User: An aspartate near the end of this target, a FIMAH domain-containing protein from Bacillaceae, lies where both chains of an antibody Fv meet it. How is it held?

Target: MKVLVEDFEEAGEFTSDNAAHSLNMHLTAVERFENQEAAEKVINHMNSFKLLLDQQKDNELISENAYETLQSASDILIDQWE

Starting Fv: VH: QVQLVQSGAEVKKPGSSVKVSCKASGGSISRYAISWVRQAPGQGLEWMGWIIPINGRTNYAQKFQGRVIITADESSNTAYMELNSLKSEDTAVYYCAKGMDRKNKGPYLSPTLGLAIWGQGTMVTVSS VL: DIVLTQTPLSLPVSLGDQASISCRSSQSLLLSKKKPLLHWYLQKPGQSPKLLIYKASNRHSGVPDRFSGSGSGTDFTLKISRVEAEDLGVYFCSQPNFKAVLTFGAGTKLELK

Advisor: All structures and binding outcomes here come from computation, not measurement. Numbering is sequential along each chain; HC and LC mark the antibody's heavy and light chains, and unmarked residues are the target's.

That aspartate, Asp79, forms a salt bridge with HC Arg102 and hydrogen bonds with HC Ser110 and HC Thr112, all in CDR-H3. CDR-L1 covers nearby Ile76, Gln80 and Trp81. This Fv is the current lead until a variant beats it.

User: What does HC glycine 106 to glutamine do?

Advisor: Predicted affinity holds about steady. The CDR-H3 glycine only grazes Asn47, while glutamine hydrogen bonds to Glu82, but the new bond brings no clear gain.

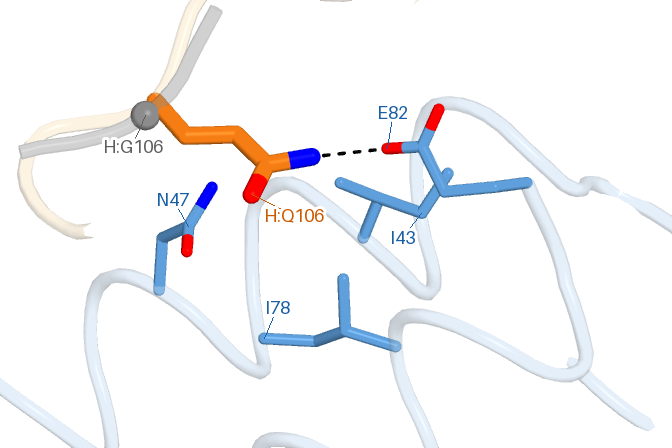
HC glycine 106 to glutamine near Asn47 and Glu82, with the old side chain gray, the new one orange and target residues blue. The close-ups each come from a single predicted structure, whose polar contacts are dashed; the description keeps to bonds found in a majority of the models.

User: And LC leucine 31 to asparagine?

Advisor: This variant is predicted to bind far worse. The CDR-L1 leucine rests against Ala73, Ile76 and Leu77, a hydrophobic patch that probably suits a polar amide poorly. The variant has no reliable pose to check that against.

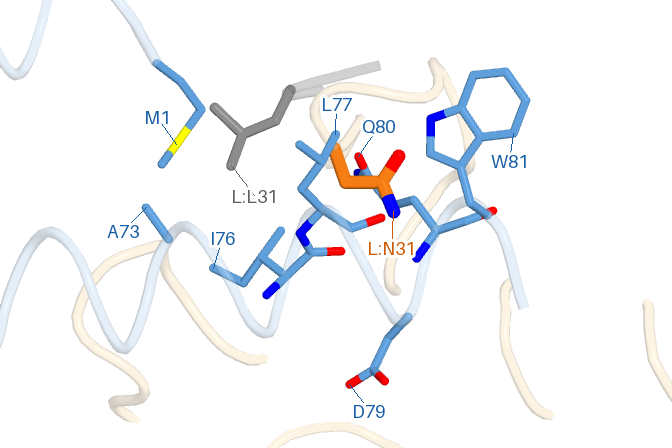
LC leucine 31 to asparagine, overlaid on the lead's pose beside Ala73, Ile76 and Leu77.

User: What about HC leucine 113 to aspartate?

Advisor: Predicted affinity falls. This CDR-H3 leucine lies against Asp79, so aspartate may bring like charges together, though its placement is uncertain.

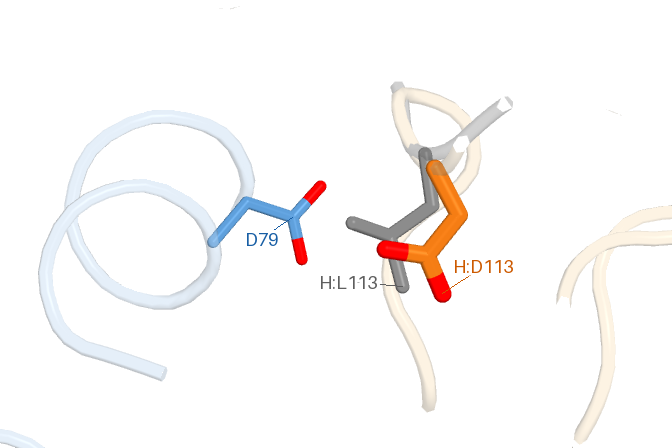
HC leucine 113 to aspartate beside Asp79.

User: HC threonine 112 to arginine?

Advisor: The swap is computed to be strongly unfavorable. Threonine touches Ile76 and hydrogen bonds to Asp79. Arginine cannot be placed confidently; although its charge complements the acidic helix, it is probably too large here.

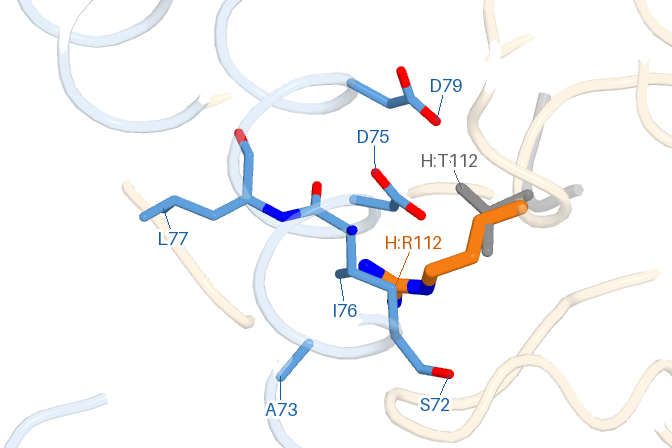
HC threonine 112 to arginine, overlaid on the lead's pose near Ile76 and Asp79.

User: How does HC lysine 103 to asparagine fare?

Advisor: It is predicted to be harmless, without being helpful. Both residues hydrogen bond to Glu82 through the CDR-H3 backbone, which may explain why the side chain matters little.

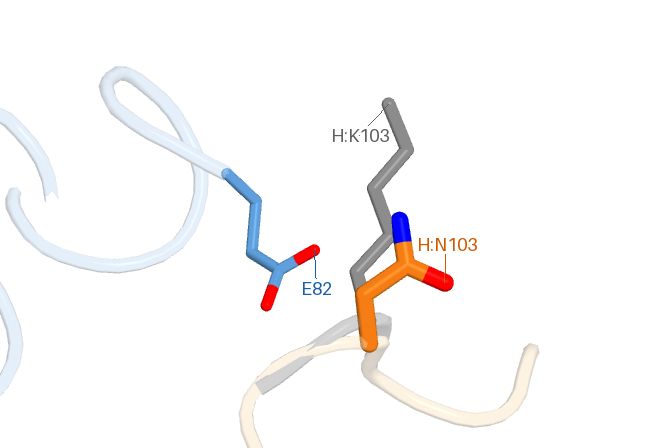
HC lysine 103 to asparagine beside Glu82.

User: LC leucine 37 to arginine?

Advisor: It comes out far behind in the prediction. This CDR-L1 leucine nestles against Ile76, Asp79 and Gln80. A long, charged side chain plausibly spoils that fit, but no dependable pose emerges.

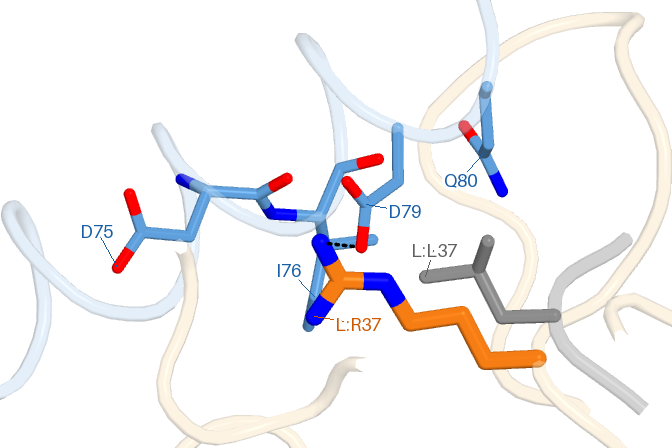
LC leucine 37 to arginine near Ile76, Asp79 and Gln80.

User: What if LC leucine 29 to methionine comes with LC serine 32 to glycine?

Advisor: The pair is computed to be about neutral. Methionine keeps leucine's backbone hydrogen bond to Gln80. Glycine gives up serine's bonds to Gln80 and its contact with Trp81, suggesting these CDR-L1 contacts are dispensable in this combination.

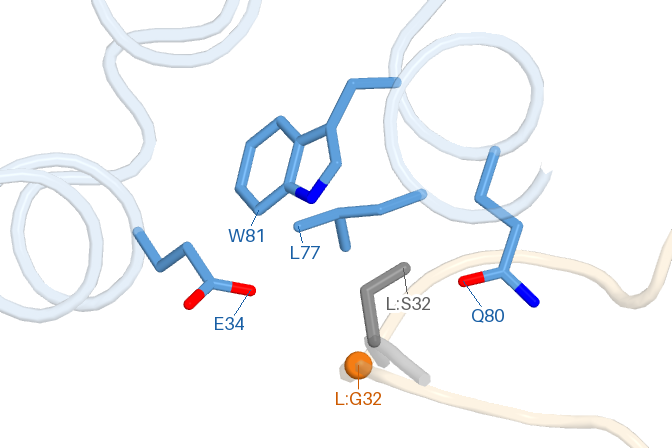
LC serine 32 to glycine near Gln80 and Trp81.

User: LC lysine 34 to arginine?

Advisor: Predicted binding is about the same. Arginine still lies against Gln80 and Trp81 but lacks lysine's salt bridge to Glu37, so that bridge from CDR-L1 seems inessential.

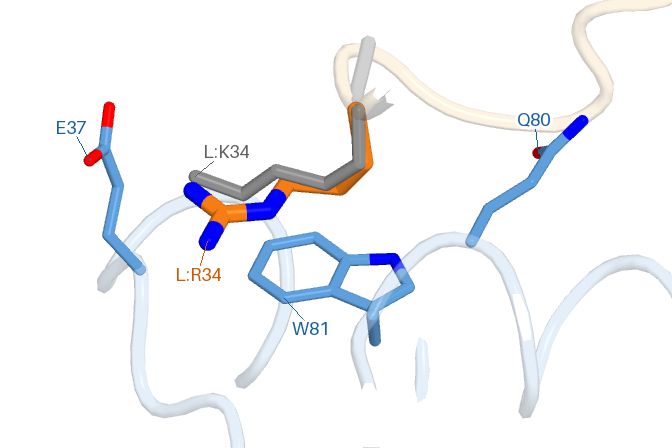
LC lysine 34 to arginine with Glu37, Gln80 and Trp81.

User: And LC lysine 55 to tyrosine?

Advisor: That swap is predicted to be harmful. From CDR-L2, lysine hydrogen bonds to the backbone of Asp79 and Glu82. Tyrosine's contacts are unresolved, but a neutral ring probably serves this acidic helix end less well than a flexible amine.

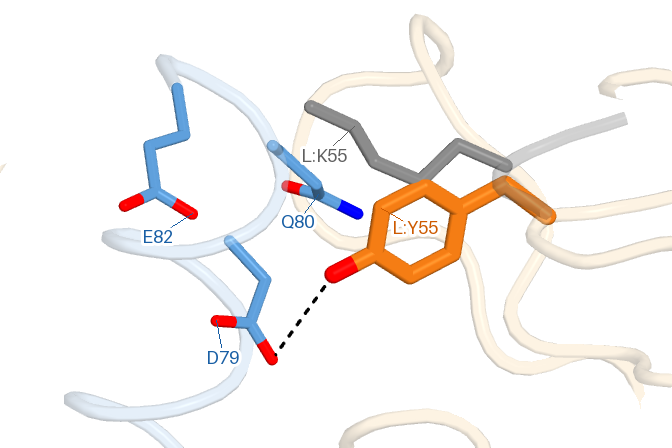
LC lysine 55 to tyrosine near Asp79, Gln80 and Glu82.

User: How about LC serine 32 to glycine with LC phenylalanine 98 to tyrosine?

Advisor: The variant comes out roughly level in the prediction. In CDR-L3, tyrosine keeps the backbone bond to Ala73 and adds contact with Thr69. Glycine retains only a backbone bond to Gln80, while LC Leu29 and LC Leu31 lose theirs. The swaps' separate effects are unknown.

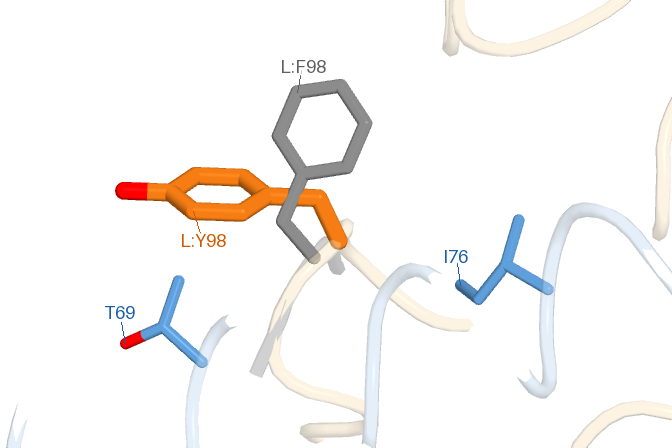
LC phenylalanine 98 to tyrosine near Thr69 and Ile76.

User: And HC threonine 112 to arginine with LC phenylalanine 98 to tyrosine?

Advisor: Predicted affinity falls sharply. Without a trustworthy pose, the fate of the bonds to Asp79 and Ala73 is unclear. Arginine is the likely cause, since it is strongly unfavorable alone.

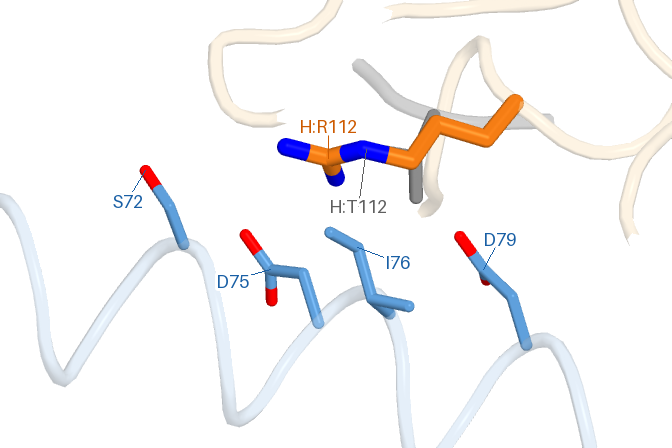
HC threonine 112 to arginine near Asp75, Ile76 and Asp79.

User: LC leucine 29 to tyrosine?

Advisor: It makes little predicted difference. The backbone bond to Gln80 disappears and tyrosine finds no lasting contact, suggesting a peripheral position.

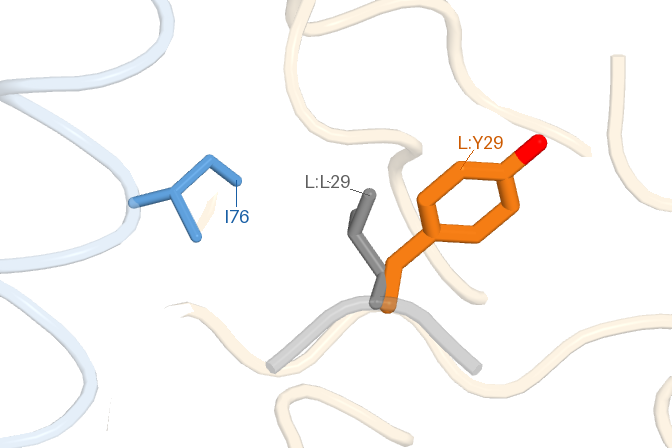
LC leucine 29 to tyrosine near Ile76.

User: HC lysine 103 to histidine?

Advisor: The computed result is essentially a tie. As with asparagine, the backbone bond to Glu82 survives. HC Thr112 loses contact with Ile76 at no evident cost.

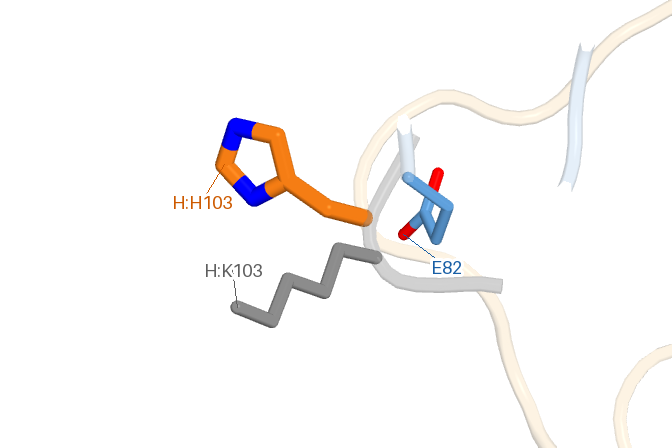
HC lysine 103 to histidine beside Glu82.

User: What does HC asparagine 104 to threonine do?

Advisor: The variant is predicted to bind better and becomes the current lead. Threonine keeps asparagine's contact with Ile43 and adds a hydrogen bond to Glu82. Its methyl and hydroxyl groups may suit a CDR-H3 position between a hydrophobic residue and an acidic one.

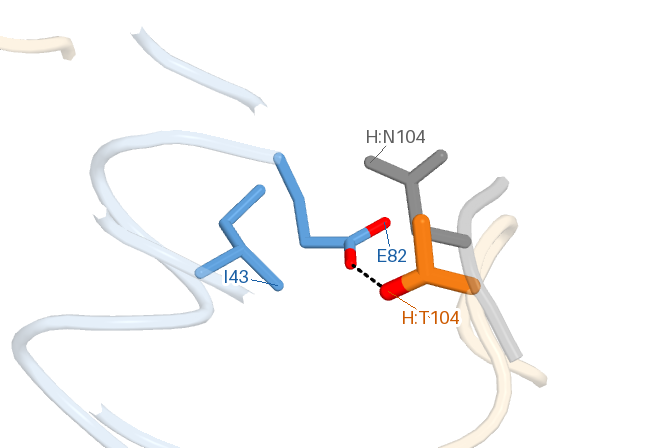
HC asparagine 104 to threonine with Ile43 and Glu82.

User: HC proline 53 to leucine?

Advisor: It comes out behind the current lead in the prediction and is dropped. Neither residue touches the target steadily, so the effect may be indirect, perhaps through the shape of CDR-H2. Elsewhere, contacts with Lys50 and Thr69 are lost and one with Ile76 returns.

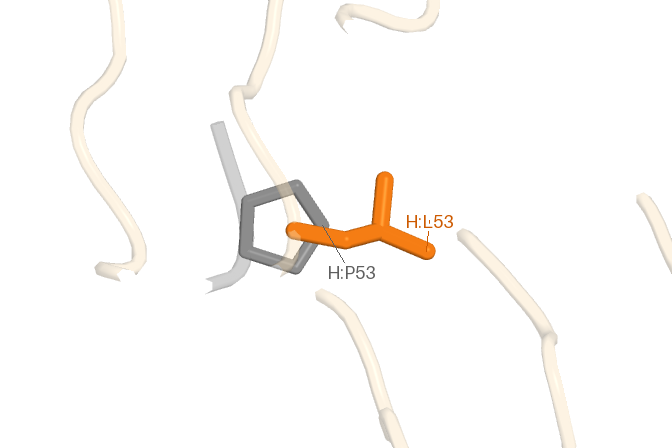
HC proline 53 to leucine, with no target residue close enough to draw.

User: HC leucine 109 to proline?

Advisor: Predicted affinity rises, making this variant the current lead. Neither residue has a stable target contact, but the neighbors gain some: HC Tyr108 with Leu51, HC Pro111 with Asp75 and HC Thr112 with Ile76. Proline may stiffen CDR-H3 in a shape that fits.

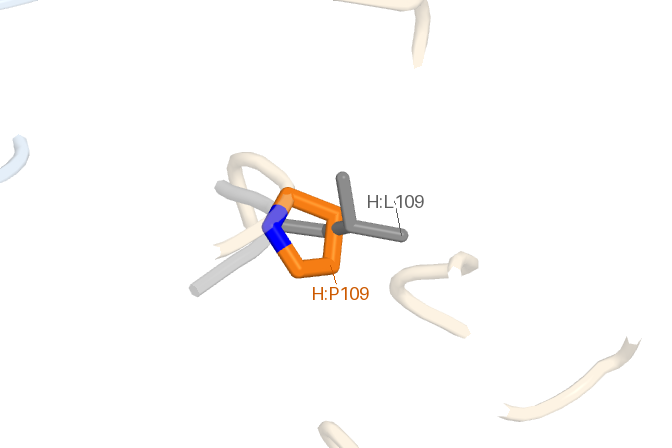
HC leucine 109 to proline, with no target residue close enough to draw.

User: What about HC methionine 100 to leucine with LC alanine 56 to valine?

Advisor: Together they are computed to be favorable, and both carry forward. These positions, in CDR-H3 and CDR-L2 respectively, lack steady target contacts before and after, though LC Lys55 gains a bond to the Gln80 backbone. That bond also appears in neutral variants, so the contacts don't explain the gain, and neither swap can be credited alone.

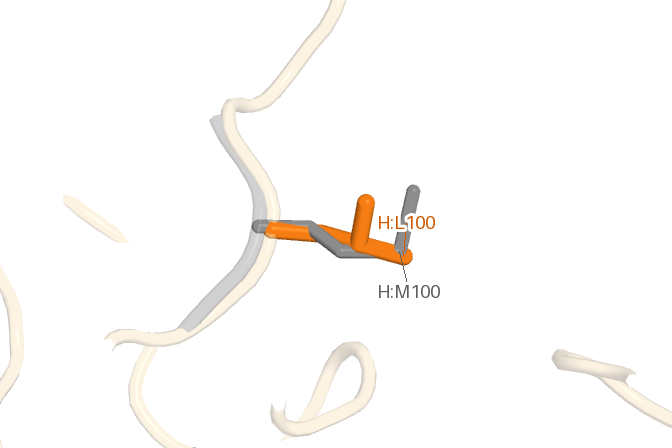
HC methionine 100 to leucine, with no target residue close enough to draw.

User: Which design is best overall?

Advisor: That variant, which is predicted to bind far better than the start, with a confidently modelled interface. It carries HC methionine 100 to leucine, HC asparagine 104 to threonine, HC leucine 109 to proline and LC alanine 56 to valine.

Final Fv: VH: QVQLVQSGAEVKKPGSSVKVSCKASGGSISRYAISWVRQAPGQGLEWMGWIIPINGRTNYAQKFQGRVIITADESSNTAYMELNSLKSEDTAVYYCAKGLDRKTKGPYPSPTLGLAIWGQGTMVTVSS VL: DIVLTQTPLSLPVSLGDQASISCRSSQSLLLSKKKPLLHWYLQKPGQSPKLLIYKVSNRHSGVPDRFSGSGSGTDFTLKISRVEAEDLGVYFCSQPNFKAVLTFGAGTKLELK

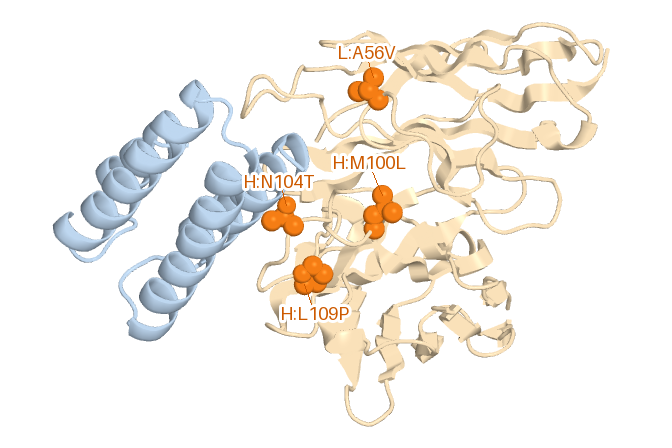
The final complex, with the target pale blue, the binder pale orange and side chains that differ from the start as orange spheres.

User: So what does this target want from a binder?

Advisor: The predictions favor a close fit along Ala73 through Glu82. That means leucines at LC 31 and LC 37 around Ile76, a small hydrogen-bonding side chain at HC 112 and leucine at HC 113 against Asp79, and lysine at LC 55 for the backbone at the helix end. They also favor threonine at HC 104 between Ile43 and Glu82 and, away from direct contact, prolines at HC 53 and HC 109, plus HC Leu100 paired with LC Val56.

HC 103, HC 106, LC 29 and LC 34 tolerate the swaps tried, as do LC 32 and LC 98 in combination. The predictions argue against a polar residue on the hydrophobic patch, an acid beside Asp79, and arginine at HC 112 or LC 37, however acidic the neighboring surface.